# Fitting a nanobody to an Armatimonadota transcriptional regulator

A phenylalanine sits just past the end of a helix, beside a loop arginine, in this transcriptional regulator from an Armatimonadota bacterium. The sequence may be one domain of the protein, and the binder is a nanobody (VHH).

Target: MKLLTIIYDSGIDETMMDLVESLGVSGWTKLSDLLGSGGRGPKLNSAIFPGTNHLLLVAVPDDQVERIRLALRRLQSEFRLKPGITLLCQDVEMLP

Starting binder: QVQLVESGGGLVQPGGSLRLSCAASGFTGRITRRGWYRQAPGKQRELVARFTIFGSIKYADSVKGRFTISGDNAKNTVYLQMNSLKPEDTAVYYCNARAYDDDYYYETYYYWGQGTQVTVSS

Predicted complex (target, then binder):
Amino acid sequence: MKLLTIIYDSGIDETMMDLVESLGVSGWTKLSDLLGSGGRGPKLNSAIFPGTNHLLLVAVPDDQVERIRLALRRLQSEFRLKPGITLLCQDVEMLP
Amino acid sequence: QVQLVESGGGLVQPGGSLRLSCAASGFTGRITRRGWYRQAPGKQRELVARFTIFGSIKYADSVKGRFTISGDNAKNTVYLQMNSLKPEDTAVYYCNARAYDDDYYYETYYYWGQGTQVTVSS
């Protein structure tokens, strides 16, 4: 089983959630309005450095990871100004 | 500038059919969701059917199996085929689109048509 961590520009949240719905993912946890800094500069929710990220945690079977990765890259390509989407993947064991 | 124009409403007997159309124009950003809502007198506007750019389709329970949403990308038009119409389907039907302004902040905008009346009565 894999834990996917999806960090993305909060501005695309509605479209990200439409994608997650279409992928048939059974469950997710979202952290909203996160501050950070990356390749697009700081996001501090301020006048000088506006914006935030959201983070999704999704546990999926190993054979779903590539399908989700490709779907996220296709989502990213739907926008003229490529939004930031970071996908991290870790091995996990879901305990009863 | 941005326009959604509905057509195809009218008066029909129970069990009849209508096909609604919604033509979109003037959009400069990406349309990510399109659909139909309806509002009967004294009621809140409710979702009828919508689809996303990812191919996900959702219908209200009350119309499943009777209504079909579809699109024609060449004409930038969305359709609602309404079959087996019932008196409770009487409402003003509104076309809706969700679009991004993807210049700087990815701001989401919701656009509505003026509505088309559908009346189902004997």

Every structure and outcome here comes from computer prediction, with nothing measured in the laboratory. Numbering runs sequentially along each chain and follows no antibody scheme. Edits are always in the binder, and each mutant is compared with the baseline, the best design so far. The starting binder has no reliable pose.

## The binding loops

Problem: What do p.Arg33Pro (CDR1), p.Phe54Val (CDR2) and p.Asp102Phe (CDR3) do together?

Solution: The predicted effect is negative, and the baseline stays. Neither design docks convincingly, so contacts cannot explain the difference.

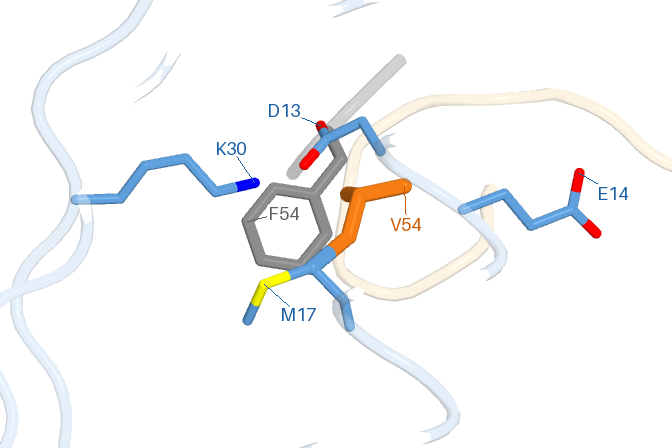
p.Phe54Val near target Asp13, Glu14, Met17 and Lys30, with the old binder overlaid on the new pose (old side chain gray, new orange, target blue). These views use one predicted model apiece and draw its polar contacts as dashes; some don't hold up in repeat predictions, and the text doesn't count them.

Problem: How does p.Arg30Leu in CDR1 fare?

Solution: It is expected to enhance affinity and becomes the baseline. A credible pose appears, with binder Leu30 against target Glu78 and Phe79. A compact hydrophobic side chain probably suits the aromatic ring better than a long, charged one.

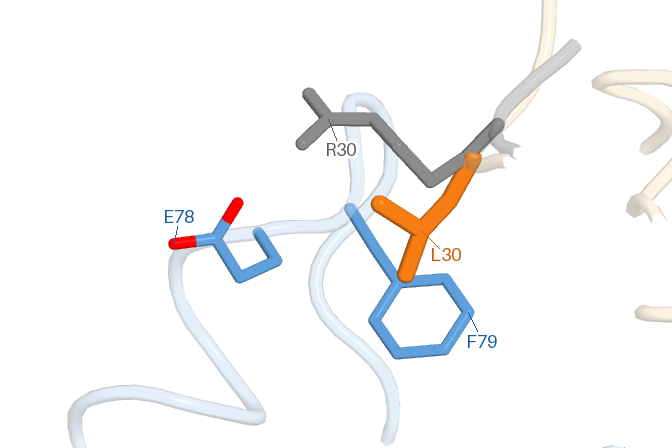
p.Arg30Leu with target Glu78 and Phe79.

Problem: What follows from p.Arg98Asn, p.Tyr100Ser and p.Tyr106Trp in CDR3?

Solution: The predicted effect is neutral, so the baseline stands. Binder position 98 trades salt bridges with target Glu14 and Asp18 for a hydrogen bond to Glu14. Binder Ser100 keeps target Phe79 but loses Ile12 and Thr15. Binder Trp106 covers much the same patch as tyrosine, and binder Arg33 gains contact with target Glu14. Gains may offset losses.

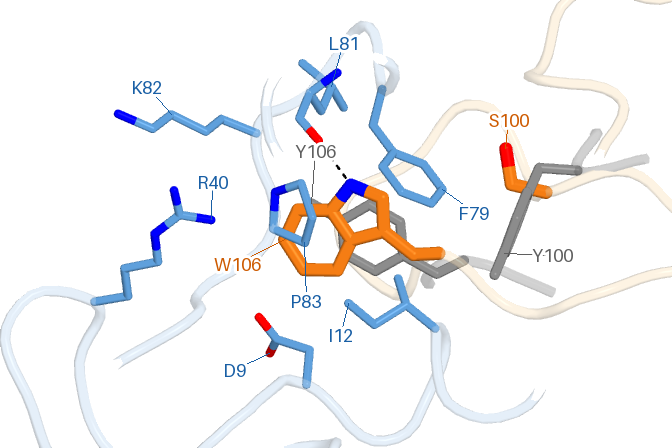
p.Tyr106Trp and p.Tyr100Ser among target Asp9, Ile12, Phe79, Leu81 and Pro83.

## CDR2 and the target helices

Problem: What happens with p.Phe54Gly (CDR2) plus p.Asp102Asn and p.Tyr110Lys (CDR3)?

Solution: The mutant is expected to reduce affinity sharply and is dropped. No dependable pose remains. In the baseline, binder Phe54 packs against target Thr15, Asp18, Leu19 and Leu75, binder Asp102 pairs with target Arg80, and binder Tyr110 hydrogen-bonds to target Glu14. Any of these losses could contribute.

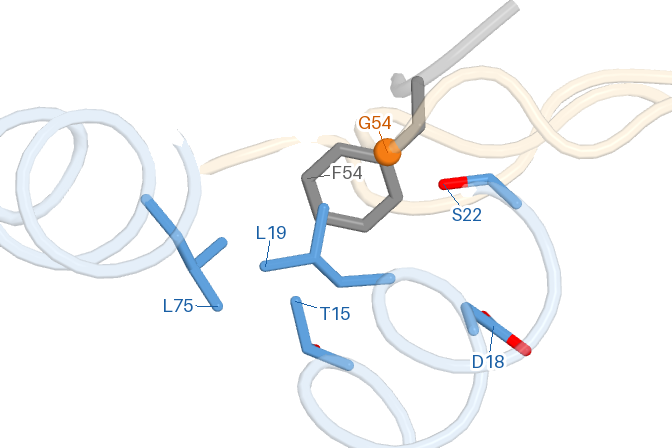
p.Phe54Gly with target Thr15, Asp18, Leu19, Ser22 and Leu75.

Problem: How do p.Leu30Arg (CDR1), p.Thr52Asn (CDR2) and p.Tyr100Gln (CDR3) combine?

Solution: Their predicted effect is negative, and none is kept. The pose becomes uncertain. Binder Leu30 had met target Glu78 and Phe79, binder Thr52 target Asp18, and binder Tyr100 target Ile12, Thr15 and Phe79. Restoring arginine is a plausible cause, though it is not isolated here.

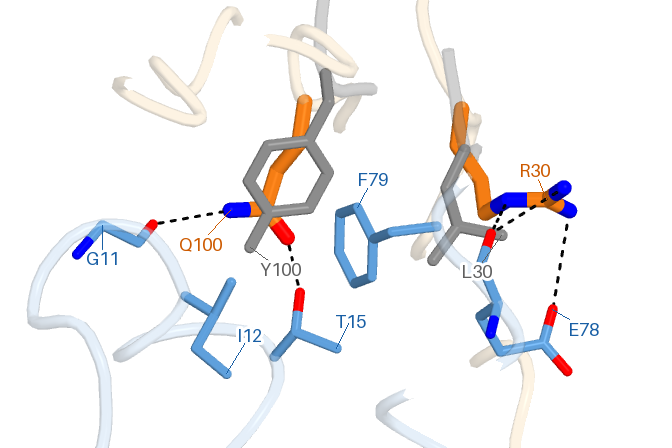
p.Tyr100Gln and p.Leu30Arg near target Ile12, Thr15, Glu78 and Phe79.

Problem: What does p.Thr52Leu do alone?

Solution: The predicted effect is strongly negative, so threonine stays. Binder Thr52 rests against target Asp18, whereas the mutant has no trustworthy pose. Leucine may be too bulky and nonpolar beside that carboxylate.

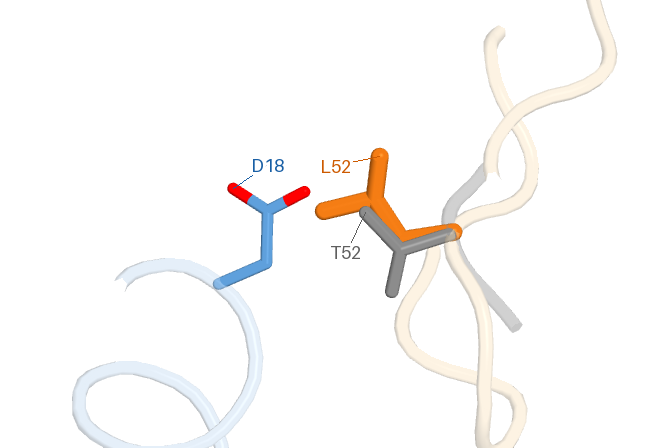
p.Thr52Leu with target Asp18.

Problem: How does p.Ser56Thr in CDR2 compare?

Solution: This edit is expected to enhance affinity and is carried forward. Binder Ser56 grazes target Glu21, and threonine also brushes Ser22. Such light contact explains little, although the branched side chain might steady the loop.

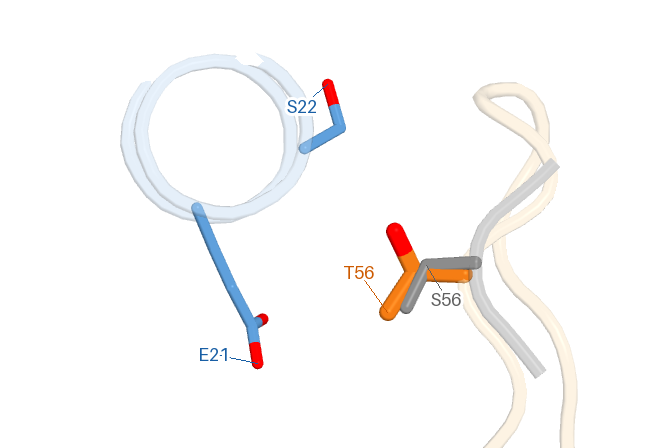
p.Ser56Thr with target Glu21 and Ser22.

## Around the target's Arg80 loop

Problem: What comes of p.Asp102Thr, p.Tyr105Asn and p.Tyr106Trp in CDR3?

Solution: Together they are expected to reduce affinity, leaving the baseline unchanged. Binder positions 102 and 105 lose target Arg80 and Pro50, respectively. Binder Trp106 still packs but lacks tyrosine's hydrogen bonds to the backbone of target Leu81 and Lys82. Elsewhere, binder Tyr100 loosens its hold, while binder Thr108 gains a hydrogen bond to target Glu14. The cost cannot be assigned to one edit.

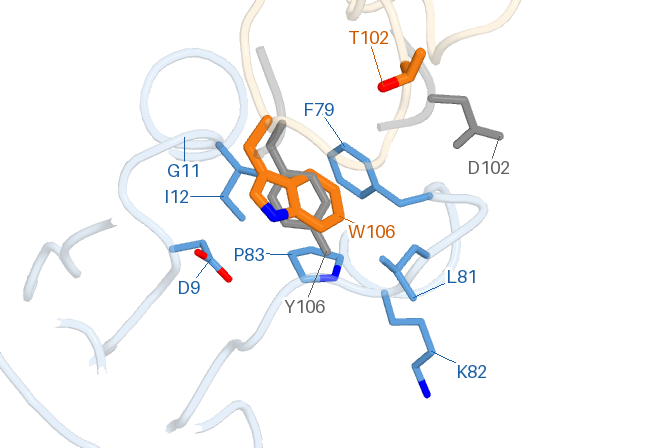
p.Tyr106Trp and p.Asp102Thr near target Asp9, Ile12, Phe79, Leu81 and Pro83.

Problem: What about p.Asp102Thr by itself?

Solution: The predicted effect is negative, and the baseline holds. Neutral threonine cannot keep the salt bridge to target Arg80 and finds no lasting partner. Binder Tyr105 and Tyr106 also lose packing on target Pro50 and Leu81, respectively, suggesting that the bridge helps position this version of CDR3.

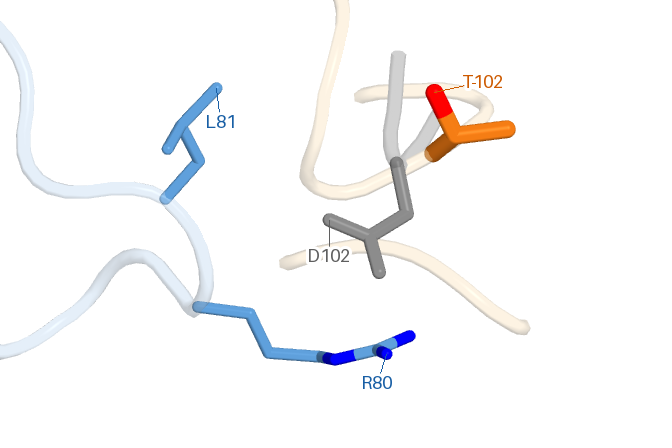
p.Asp102Thr with target Arg80 and Leu81.

Problem: How does p.Phe54Ser in CDR2 perform?

Solution: It is expected to reduce affinity greatly and is set aside. Binder Phe54 lies among target Thr15, Asp18, Leu19, Ser22 and Leu75, but with serine the binder has no settled placement. A small polar group probably leaves this partly hydrophobic hollow unfilled.

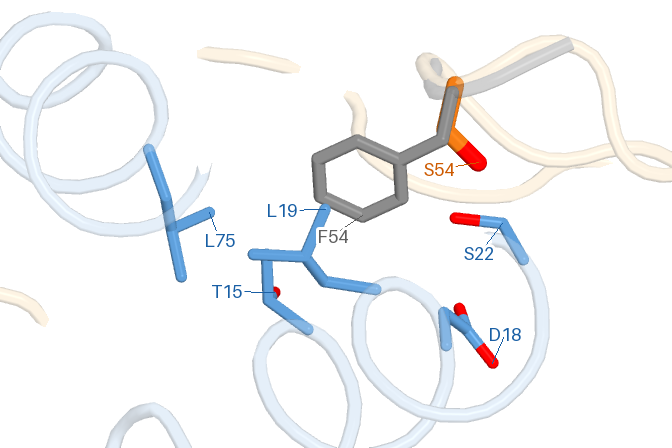
p.Phe54Ser with target Thr15, Asp18, Leu19, Ser22 and Leu75.

Problem: What is the effect of p.Asp102Trp in CDR3?

Solution: The predicted effect is negative, so aspartate stays. Binder Trp102 packs against target Phe79 and Arg80 but gives up the salt bridge. Binder Tyr100, Tyr104 and Tyr105 lose packing too, so the large ring may displace its neighbors.

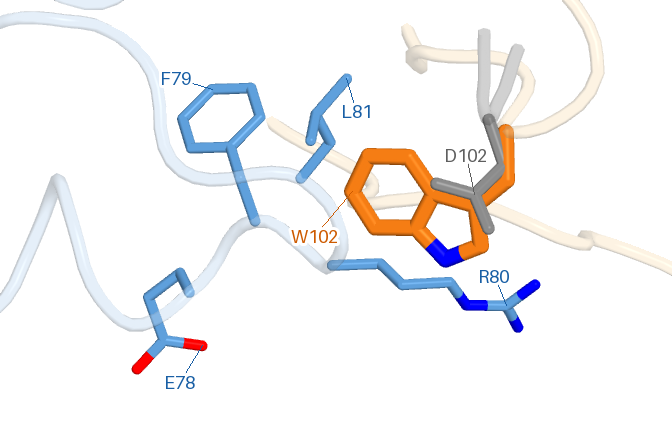
p.Asp102Trp with target Glu78, Phe79, Arg80 and Leu81.

Problem: What results from p.Ile53Met (CDR2) with p.Tyr100Gln and p.Asp102Thr (CDR3)?

Solution: The predicted effect is positive, and all three enter the baseline. Binder Met53 skims target Thr15 and Glu78, where isoleucine had no stable contact. Binder Gln100 loses tyrosine's bond to the target Gly11 backbone but keeps packing on Ile12 and Phe79 and hydrogen bonding to Thr15. Binder Thr102 now meets target Phe79 and pairs backbone to backbone with Arg80 and Leu81.

Binder Asp103 gains packing on target Arg80, and binder Arg50 and Thr56 engage target Glu21, though the contact with target Pro50 goes. Since p.Asp102Thr alone is unfavorable, the gain seems to depend on its companions, perhaps through a reseated CDR3.

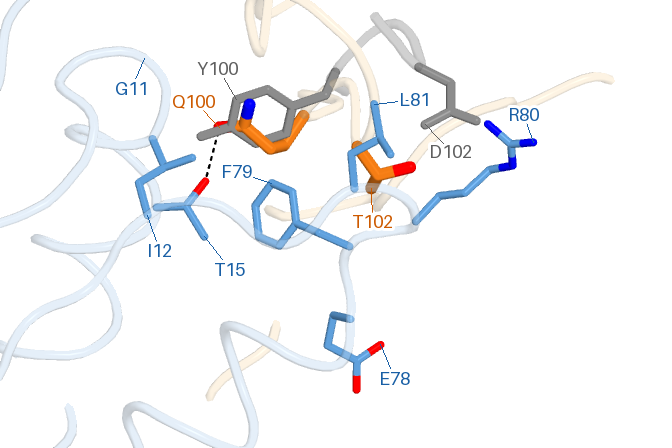
p.Tyr100Gln and p.Asp102Thr near target Ile12, Thr15, Phe79, Arg80 and Leu81.

## The acidic helix and its borders

Problem: How do p.Leu30Asn and p.Arg33Lys (CDR1) fare with p.Asp103Tyr (CDR3)?

Solution: A large reduction in affinity is expected, and the baseline remains. The pose is no longer reliable. Binder Leu30 had packed on target Glu78 and Phe79, while binder Arg33 and Asp103 formed salt bridges with target Asp18 and Arg80, respectively. Lysine keeps the charge, so the other edits may matter more, but they are not separated.

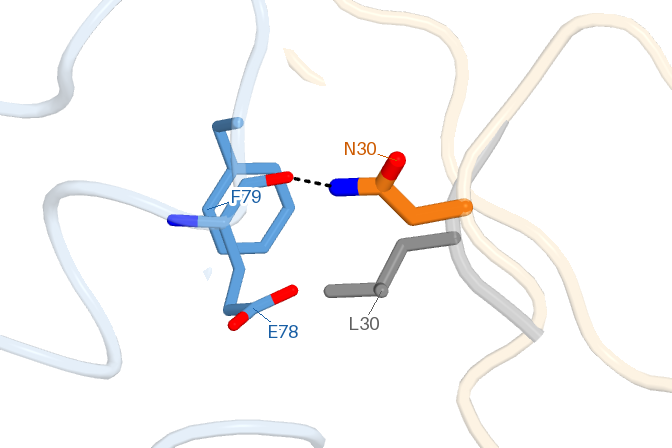
p.Leu30Asn with target Glu78 and Phe79.

Problem: What do p.Thr52Ile and p.Met53Leu (CDR2) do alongside p.Arg98Gly (CDR3)?

Solution: The predicted effect is strongly negative, and none is retained. Binder Ile52 still meets target Asp18, and binder Leu53 makes only glancing contact. Glycine removes binder Arg98's salt bridges to target Glu14 and Asp18, and binder Thr32, Arg50 and Phe54 also lose contacts. Unlike the earlier asparagine, glycine offers these acids no side chain, which may explain part of the drop.

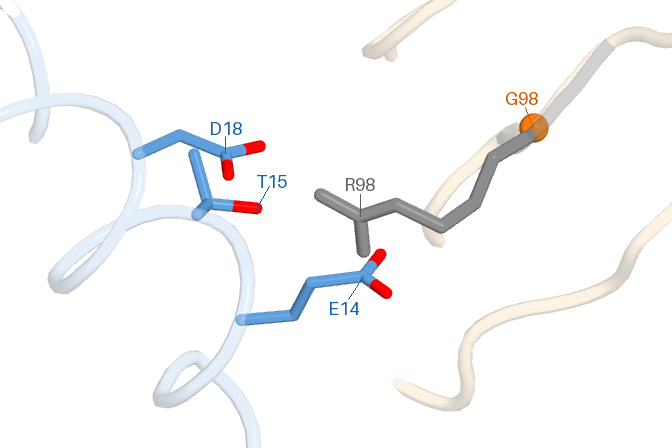
p.Arg98Gly with target Glu14, Thr15 and Asp18.

Problem: Where does p.Thr108Val in CDR3 lead?

Solution: Affinity is expected to stay about level, so the baseline is kept. Binder Thr108 just reaches target Glu14, and the similarly shaped valine also grazes Gly11. The hydroxyl seems dispensable at this edge.

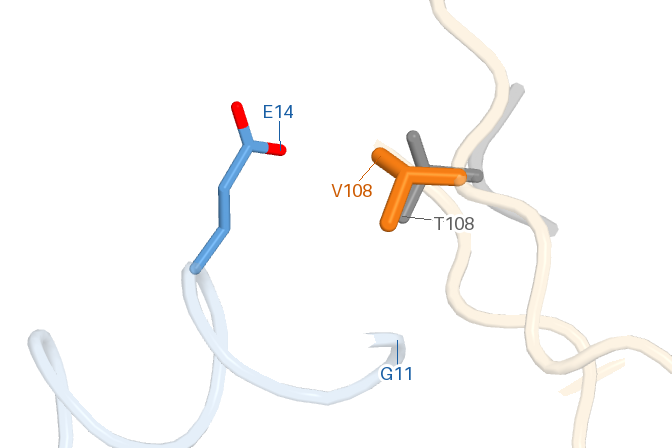
p.Thr108Val with target Gly11 and Glu14.

Problem: What happens with p.Phe54Ile in CDR2?

Solution: The predicted effect is strongly negative, and phenylalanine stays. Its packing on target Thr15, Asp18, Leu19 and Ser22 gives way to an uncertain pose. Isoleucine is also hydrophobic, so the ring's size and flatness appear to matter.

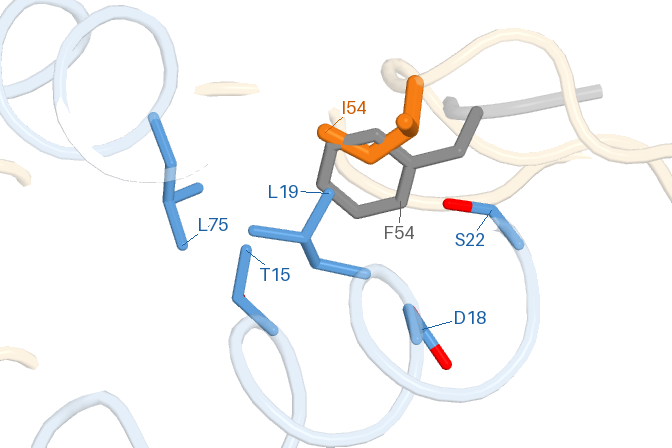
p.Phe54Ile with target Thr15, Asp18, Leu19, Ser22 and Leu75.

Problem: How does p.Phe54Ser behave on the present baseline?

Solution: It is again expected to reduce affinity greatly and is not adopted. A pose survives, but binder Ser54 reaches only target Leu19. Binder Thr32 and Thr56 lose target Thr15 and Glu21, respectively, while binder Thr102 gains packing on target Arg80. The other contacts evidently cannot make up for the ring.

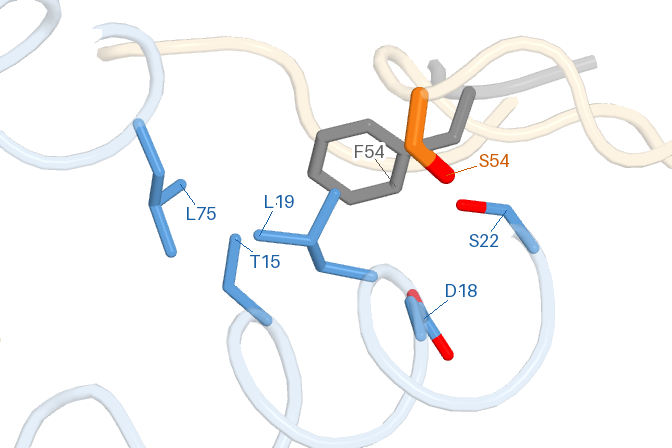
p.Phe54Ser with target Thr15, Asp18, Leu19, Ser22 and Leu75.

Problem: What does p.Asp101Glu in CDR3 do?

Solution: The predicted effect is neutral, and the baseline is unchanged. Either acid only brushes target Phe79. Binder Asp103 loses packing on target Arg80 at no evident cost.

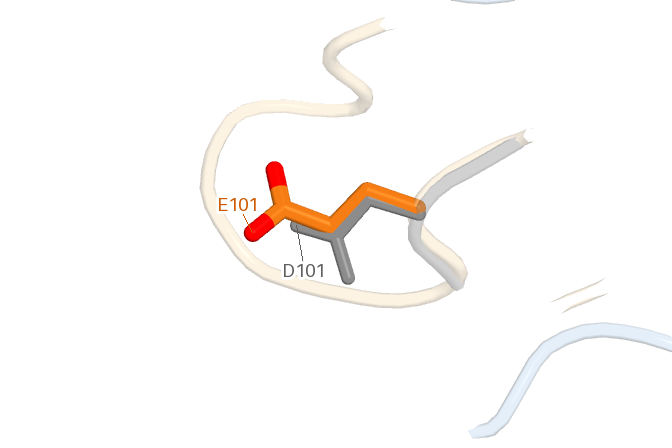
p.Asp101Glu, with no target residue close enough to be drawn.

## The whole interface

The best design carries p.Arg30Leu, p.Ile53Met, p.Ser56Thr, p.Tyr100Gln and p.Asp102Thr. It has a confident modelled interface and is expected to bind far better than the start.

Final binder: QVQLVESGGGLVQPGGSLRLSCAASGFTGLITRRGWYRQAPGKQRELVARFTMFGTIKYADSVKGRFTISGDNAKNTVYLQMNSLKPEDTAVYYCNARAQDTDYYYETYYYWGQGTQVTVSS

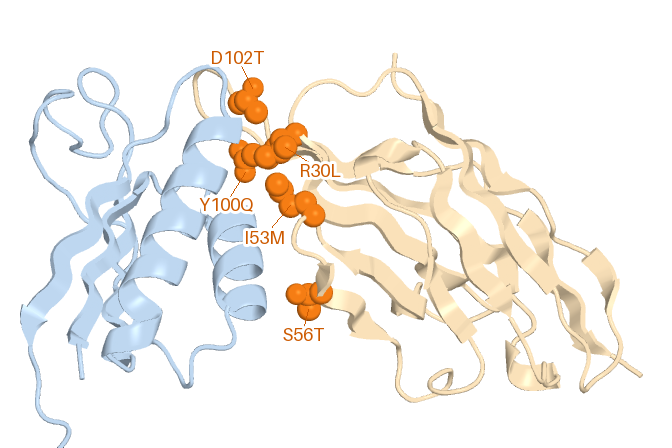
The final complex, with the target pale blue, the binder pale orange and side chains that differ from the start as orange spheres.

The predictions favor a hydrophobic residue such as leucine at binder position 30, against target Phe79, and phenylalanine at binder position 54, against target Thr15, Asp18, Leu19 and Ser22. Nearby, they favor small, polar threonines at binder positions 52 and 56.

The target's acidic Glu14, Asp18 and Glu21 are met by binder Arg33, Arg50 and Arg98, with a hydrogen bond from binder Tyr110, although not every charge is shown to be essential. Along the target loops, the favored arrangement has binder Gln100 and Tyr106 packing on target Ile12 and Phe79, binder Thr102 pairing with the backbone, and binder Asp103 facing target Arg80.

The predictions disfavor smaller replacements for binder Phe54, leucine at 52, a return to arginine at 30, and removing the acid at 102 without accompanying edits.